A phenylalanine on one strand of the target, flanked by a run of acidic residues, marked the site for this binder. The target was an S1 motif domain-containing protein from Paenibacillus, possibly represented by just one domain, and the binder was a helical minibinder of 67 residues. All structures and effects on binding were computed with a model rather than measured.

Target sequence: MQYIKSLFEDEIYYFELDDQRVAYRQIVIAEGQSKVSIAPDFMLAEKEVDFEPDEQIGLIEFEIIWESAISSYRKQWDYYKQQYLPGDSVTGILRMFYPQGCLIQLNEHVYAIADTTTLPEQMNGQPIGVGLTVTGIVSGYDEQNLWVQLDQCTIHS

Starting binder: SILDEVRGLPEDIRKRLERLLKLPDFESQLRNAEKISKELEERGYDVEAFFAAVVIPIYLEYERRKR

In the starting model, binder R19, L20, L23 and N32 surrounded that phenylalanine, target F8. The loop between binder helices 2 and 3, residues 23 to 25, lay across target Y13, F15 and M43 and reached the backbone of target E46. Salt bridges ringed this center. Each trial mutated the best design so far, called the incumbent, and was compared with it.

## Trial 1: Position 22

K22->R left predicted binding essentially unchanged. Lysine at this helix 2 position had formed a salt bridge with target D50, whereas arginine only grazed target D50 and F51. Nearby, binder P24 gained contact with target F51. The salt bridge may have contributed little, as is common for ion pairs exposed to water. The starting design remained the incumbent.

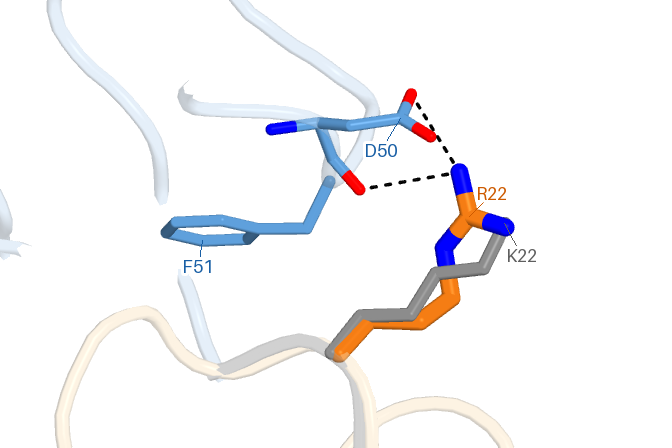
K22->R is shown beside target D50 and F51, with the old side chain in gray, the new one in orange and target residues in blue. These views use one predicted model apiece and draw its polar contacts as dashes; only those that persist from model to model count as bonds in the text.

## Trial 2: Position 42

With E42->K, the design ranked about level with the incumbent. Neither side chain at this helix 3 position made lasting contact with the target, although binder P24 again picked up target F51. Reversing a charge away from the interface apparently mattered little, and the mutation was not kept.

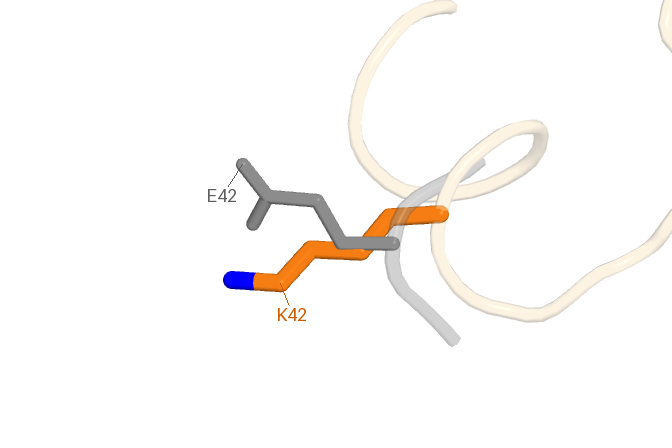
E42->K is shown with no target residue close enough to be drawn.

## Trial 3: Position 25

D25->N was expected to enhance affinity greatly. In the binder loop, aspartate had hydrogen-bonded to target Q26 and rested against target M43. Asparagine did both and added a hydrogen bond to the backbone of target L44. Binder L21 and F26 also gained backbone hydrogen bonds to target K47 and E46, respectively. In exchange, binder K22 and R65 lost their salt bridges, and P24 left target Y13.

Asparagine is nearly the same shape as aspartate, but it is neutral and its amide can donate hydrogen bonds. That probably let the loop settle against the target backbone without bringing a negative charge near target E46. This design became the incumbent.

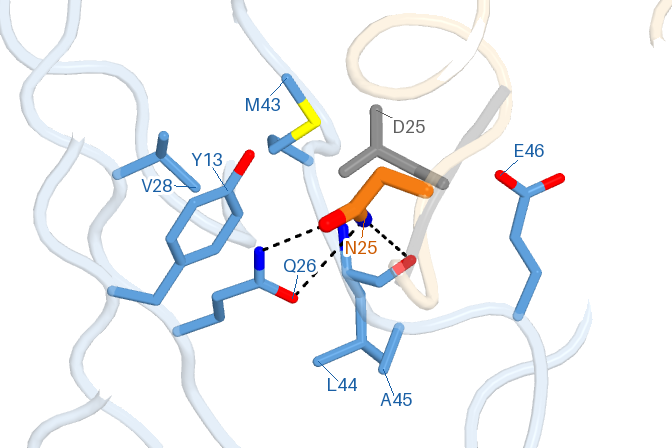
D25->N is shown among target residues including Q26, M43, L44 and E46.

## Trial 4: Position 21

L21->I made no appreciable difference to predicted binding. This helix 2 residue reached target K47 through a backbone hydrogen bond, which isoleucine preserved, and binder R16 made additional contact with target E9. A main-chain interaction can plausibly survive an exchange between similar side chains. The incumbent kept its leucine.

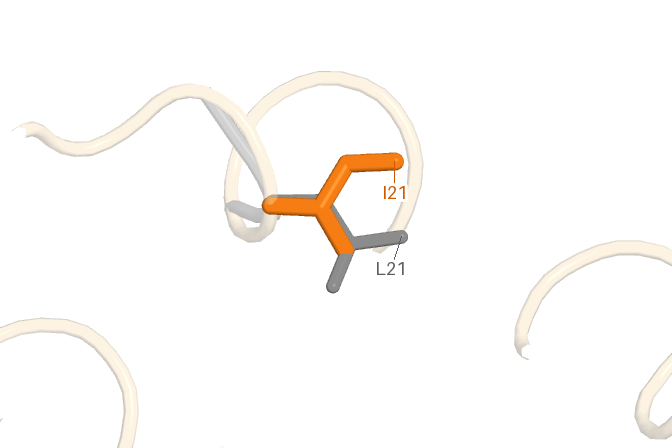
L21->I is shown, with no target residue near enough to appear.

## Trial 5: Positions 23 and 31

L23->K + R31->P ranked far worse. Binder L23 had nestled among the rings of target F8, Y13 and F51. Lysine still touched F8 and F51, while forming a salt bridge with target E11 and a hydrogen bond with Y13. Proline gave up all the contacts of binder R31, which had been with target E11, Y13 and E31. The bond from binder L21 to target K47 disappeared, as did the salt bridge from binder E27 to target K35, although others formed elsewhere.

Placing a charge among aromatic rings may have been costly, and proline could have distorted helix 3. The trial could not separate these effects, and both mutations were discarded.

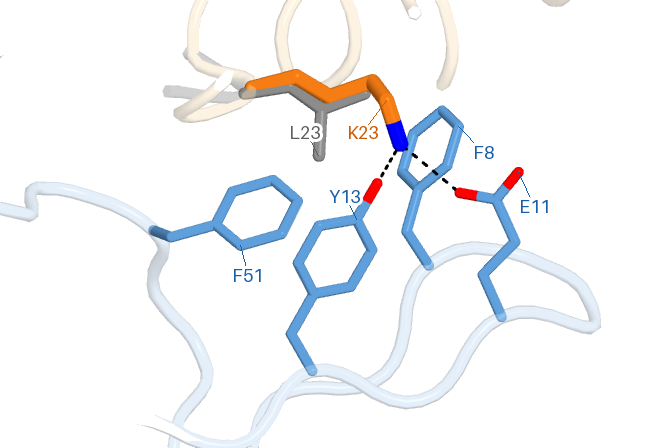
L23->K is shown with target F8, E11, Y13 and F51.

## Trial 6: Positions 28 and 50

Predicted binding was stronger with S28->M + F50->Y. Serine, early in binder helix 3, had touched and hydrogen-bonded to target Y13. Methionine gave up the hydrogen bond but spanned both target Y13 and M43. Binder position 50, in helix 4, had no persistent target contact with either ring. Elsewhere, binder R19 reached target F51 and binder K35 paired with target E31, while binder R31 lost its bonds to target E11 and Y13 and ended up near the like-charged target K35.

A flexible nonpolar side chain covering more hydrophobic surface was a plausible explanation, but neither mutation was tested alone. Both were carried into the new incumbent.

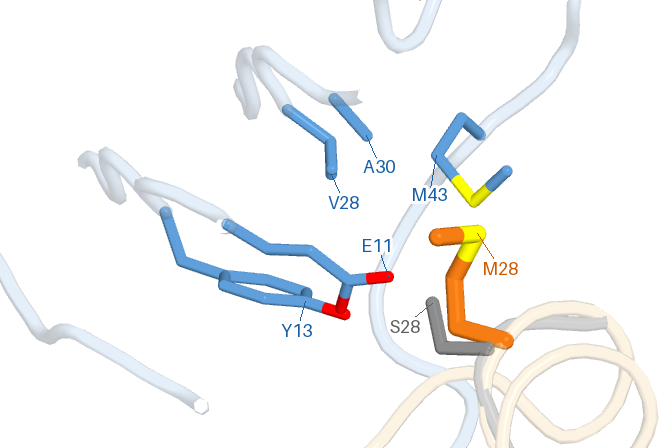
S28->M is shown with target E11, Y13, V28, A30 and M43.

## Trial 7: Position 24

P24->F ranked far worse, and the model could not place the variant on the target with confidence. In the incumbent, this loop proline fitted against target F15, A45 and V49, and its backbone hydrogen-bonded to that of target E46. Phenylalanine was perhaps too large for the space, and it would also remove proline's restraint on the loop. Without a reliable structure, these remained conjectures. Proline stayed.

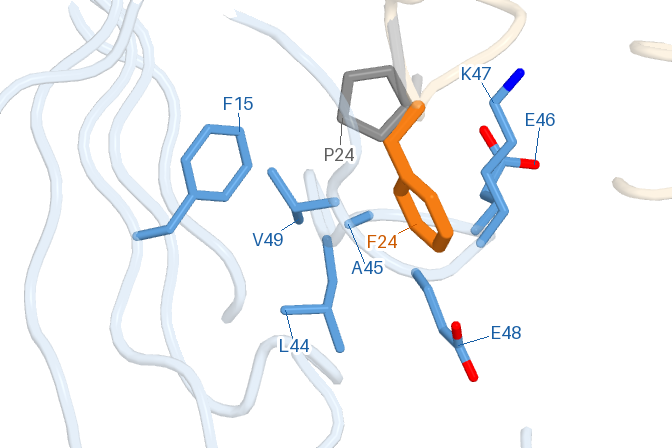
P24->F is laid onto the earlier design's pose, near target F15, A45, E46 and V49.

## Trial 8: Position 24

P24->Y was likewise expected to reduce affinity sharply, and it was rejected. Again no trustworthy binding arrangement emerged, so the new contacts could not be read. Tyrosine's hydroxyl evidently offered no remedy. Together, the two aromatic substitutions suggested that the niche beside target F15 suited a compact residue, a constrained backbone or both.

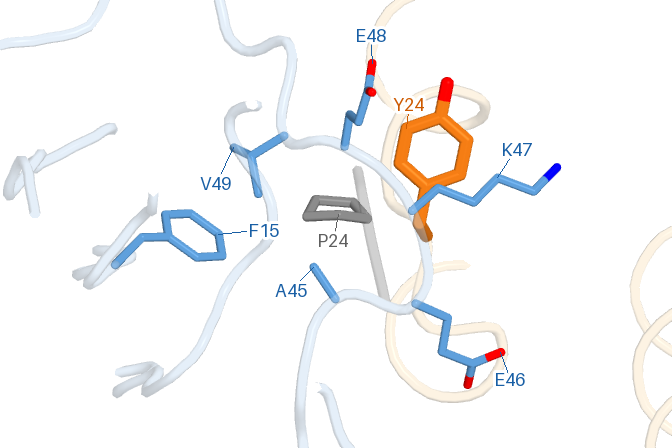
P24->Y is shown with target F15, A45, E46 and V49.

## Trial 9: Positions 25 and 35

For N25->F + K35->H, predicted binding was much weaker. Phenylalanine lay against target M43, L44 and E46, but its ring could not reproduce asparagine's hydrogen bonds to target Q26 and L44. In helix 3, binder K35 had formed salt bridges with target E11 and E31, whereas the shorter, largely uncharged histidine only brushed E31. Binder L21 and R65 also lost hydrogen bonds in the target E46 and K47 region. The loss of polar interactions at either mutated position could have been responsible, and the incumbent stood.

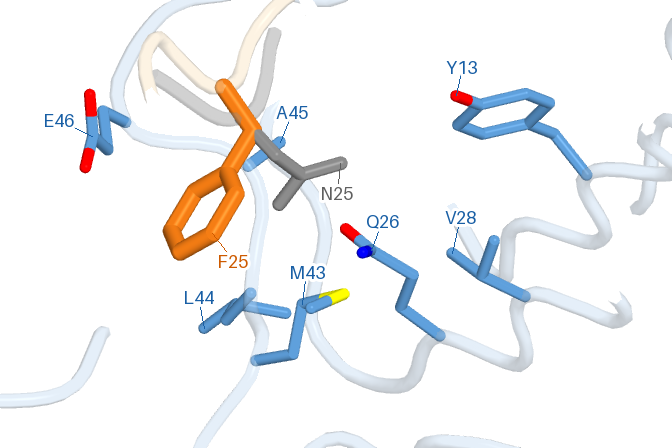
N25->F is shown with target residues including Q26, M43, L44 and E46.

## Trial 10: Position 26

F26->N ranked worse and was dropped. At the start of binder helix 3, phenylalanine had leaned against target E46 while its backbone hydrogen-bonded to that residue. Asparagine scarcely reached E46. The hydrogen bonds from binder L21 to target K47 and from binder R65 to target E46 vanished too, and new contacts by binder P24 and E27 did not compensate. The ring probably helped brace this edge of the interface, showing how a hydrophobic side chain can be useful against the carbon portion of a glutamate.

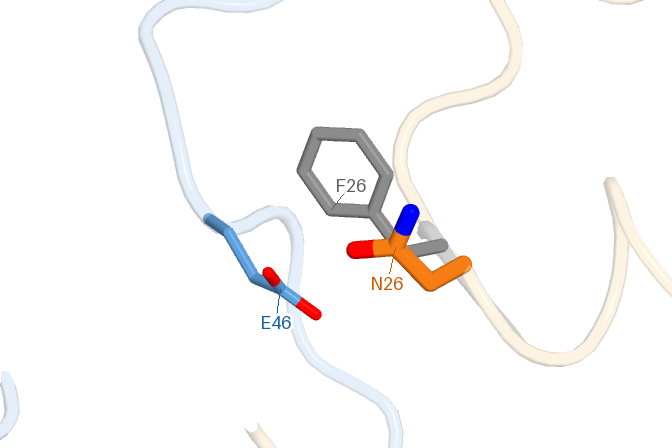
F26->N is shown next to target E46.

## Trial 11: Position 20

L20->F was expected to reduce affinity. Both side chains at this helix 2 position touched target F8, so the local contacts did not explain the result. Farther away, binder K35 lost its salt bridge with target E31, and binder R65 lost its hydrogen bond to the target E46 backbone. The bulkier ring may have shifted how the binder sat. Leucine was retained.

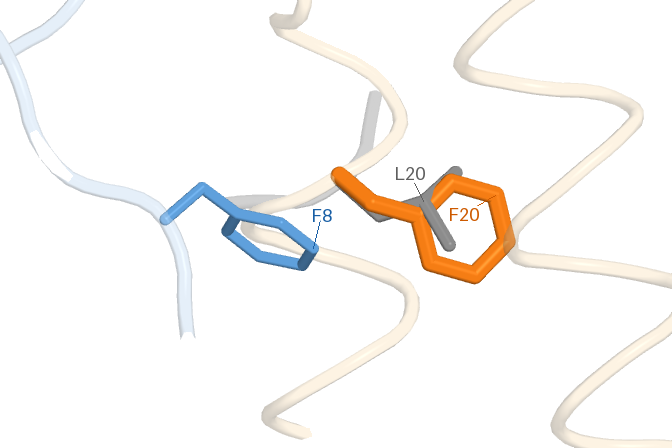
L20->F is shown against target F8.

## Trial 12: Positions 23 and 25

Predicted binding became far weaker with L23->V + N25->S. Valine still touched target F8, Y13 and F51, as leucine had. Serine kept contact with target M43 but bonded to neither Q26 nor L44. Binder L21, P24 and F26 all lost their backbone hydrogen bonds to target E46 or K47, although binder R19 and P24 found other contacts. Shortening both side chains seemed to loosen the loop's fit, but the share due to each was unknown. Neither was kept.

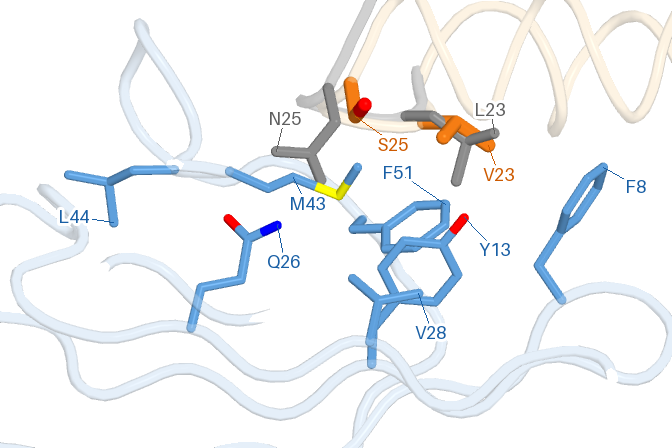
L23->V + N25->S is shown with target residues including F8, Y13, Q26, M43, L44 and F51.

## Trial 13: Positions 19 and 32

R19->Y + N32->R ranked far below the incumbent. Binder R19, in helix 2, had hydrogen-bonded to the backbones of target L7 and E52 and lain against F8 and F51. Tyrosine kept only L7 and F8. In helix 3, binder N32 had touched target F8 and hydrogen-bonded to E11, while the arginine replacing it retained F8 and formed salt bridges with target E9, D10 and E11.

Meanwhile, binder R16 and K35 lost their salt bridges to target E9 and E11, and binder M28 left target Y13. The new arginine may largely have displaced existing partners, while tyrosine gave up useful reach. Both mutations were rejected.

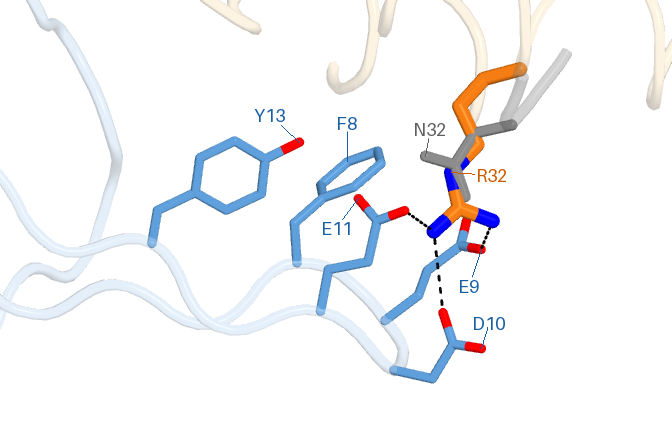
N32->R is shown with target F8, E9, D10, E11 and Y13.

## Trial 14: Position 28

M28->E was expected to reduce affinity substantially. Glutamate still reached target Y13 and M43 and gained a salt bridge with target K35, but it also sat close to the negatively charged target E11. Binder R31 recovered its salt bridge to E11, while binder R65 lost its hydrogen bond to target E46. Repulsion and the cost of stripping water from a carboxylate probably outweighed the new ion pairs. The uncharged methionine stayed.

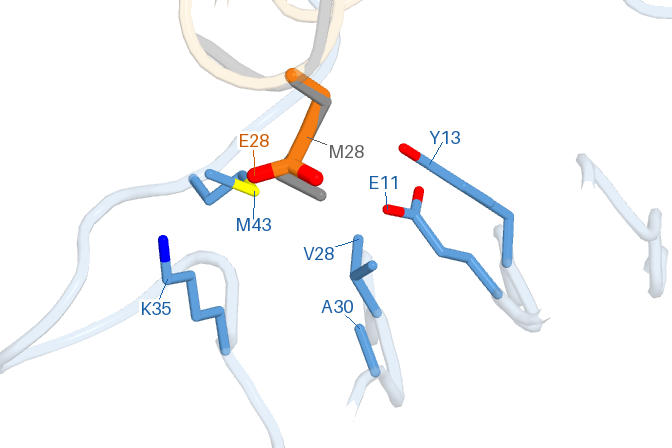
M28->E is shown with target residues including E11, Y13, K35 and M43.

## Trial 15: Position 25

N25->D, which restored the starting residue, made predicted binding much weaker. Aspartate retained target Q26 and M43, but its hydrogen bond to the target backbone went to A45 instead of L44, and its charge lay near target E46. With most contacts preserved, the result pointed to charge and hydrogen-bond donation as the important differences. It agreed with trial 3, now in a binder carrying M28 and Y50, and asparagine remained.

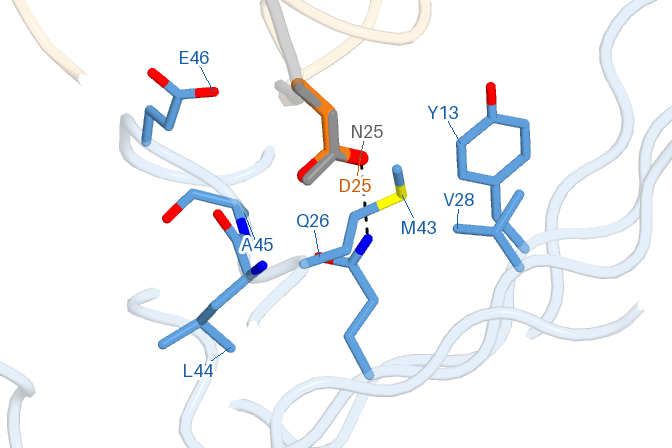
N25->D is shown with target residues including Q26, M43, L44, A45 and E46.

## Trial 16: Positions 20 and 23

L20->M + L23->Y ranked far worse, with a binding geometry too uncertain to interpret. In the incumbent, both binder leucines had met target F8, and L23 had also contacted target Y13 and F51. Tyrosine might have crowded that aromatic cluster, but a contribution from methionine could not be excluded. Both leucines were retained.

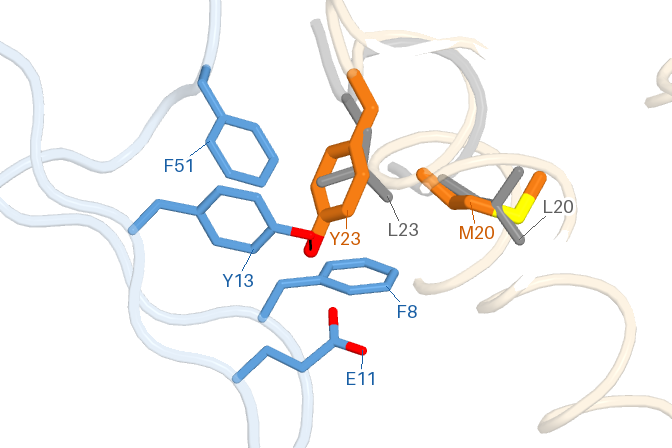
L20->M + L23->Y is shown with target F8, E11, Y13 and F51.

## Trial 17: Position 31

R31->L was expected to leave affinity about the same. Since trial 6, this helix 3 arginine had lacked its earlier bonds and sat near the positive charge of target K35. Leucine removed that apposition but made no sustained target contact. The repulsion was presumably mild, perhaps screened by water, and the incumbent was unchanged.

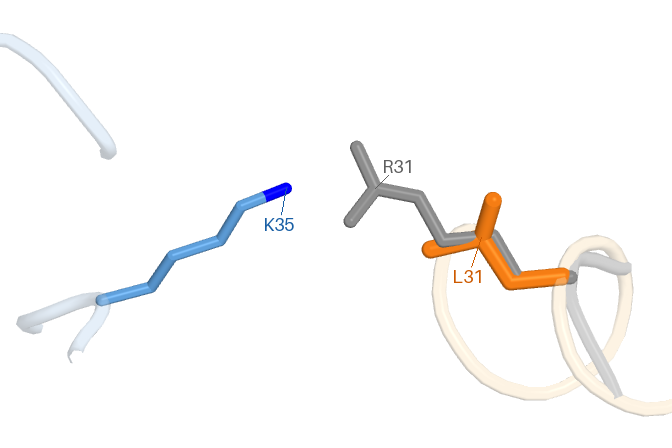
R31->L is shown near target K35.

## Trial 18: Positions 19 and 35

Predicted binding was weaker with R19->W + K35->I. Tryptophan touched only target F8, losing arginine's contact with F51 and its hydrogen bonds to the L7 and E52 backbones. Isoleucine no longer engaged the target, forfeiting the salt bridges to E11 and E31. Binder R31 moved from near target K35 to touch target E31. Both mutations replaced long, positively charged side chains that had polar partners, so either could have explained the decline. They were not adopted.

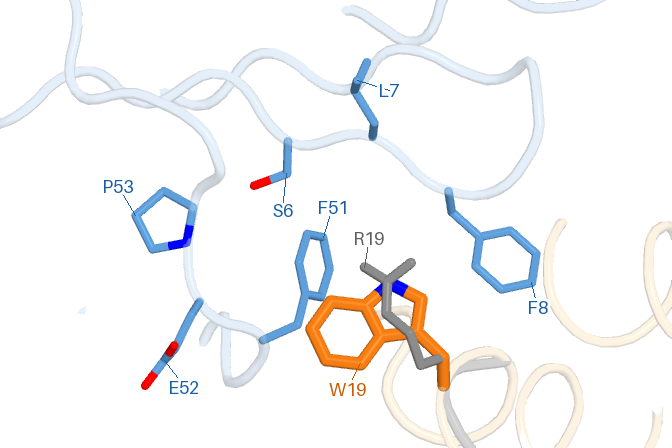
R19->W is shown with target S6, L7, F8, F51, E52 and P53.

## What the target favored

The best design was the incumbent from trial 6, carrying D25->N + S28->M + F50->Y. It ranked far better than the start, and its interface was predicted with confidence.

Final binder: SILDEVRGLPEDIRKRLERLLKLPNFEMQLRNAEKISKELEERGYDVEAYFAAVVIPIYLEYERRKR

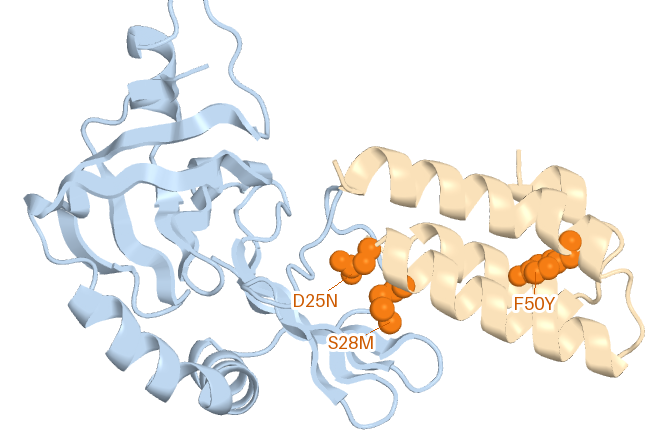
The final complex is shown with the target in pale blue, the binder in pale orange and the side chains that differ from the start as orange spheres.

The predictions favored a closely fitted binder loop along target residues 43 to 47. The clearest preference was for a neutral amide at binder position 25, bonding to target Q26 and the L44 backbone. Beside it, proline at 24 suited the niche by target F15, A45 and V49, and phenylalanine at 26 lay against target E46. Leucines at binder positions 20 and 23 served the aromatic patch around target F8, while uncharged methionine at 28 covered target Y13 and M43. Binder R19, N32 and K35 supplied polar contacts around this center, although the evidence for them, and for L23, came only from paired mutations. Binder positions 21, 22, 31 and 42 tolerated the single substitutions tried.

The predictions disfavored acidic side chains at binder positions 25 and 28, aromatic rings at 20 and 24, and a small polar residue at 26. Extra salt bridges did not make up for disturbing the center, where the model preferred well-sized, uncharged side chains and hydrogen bonds to the target backbone.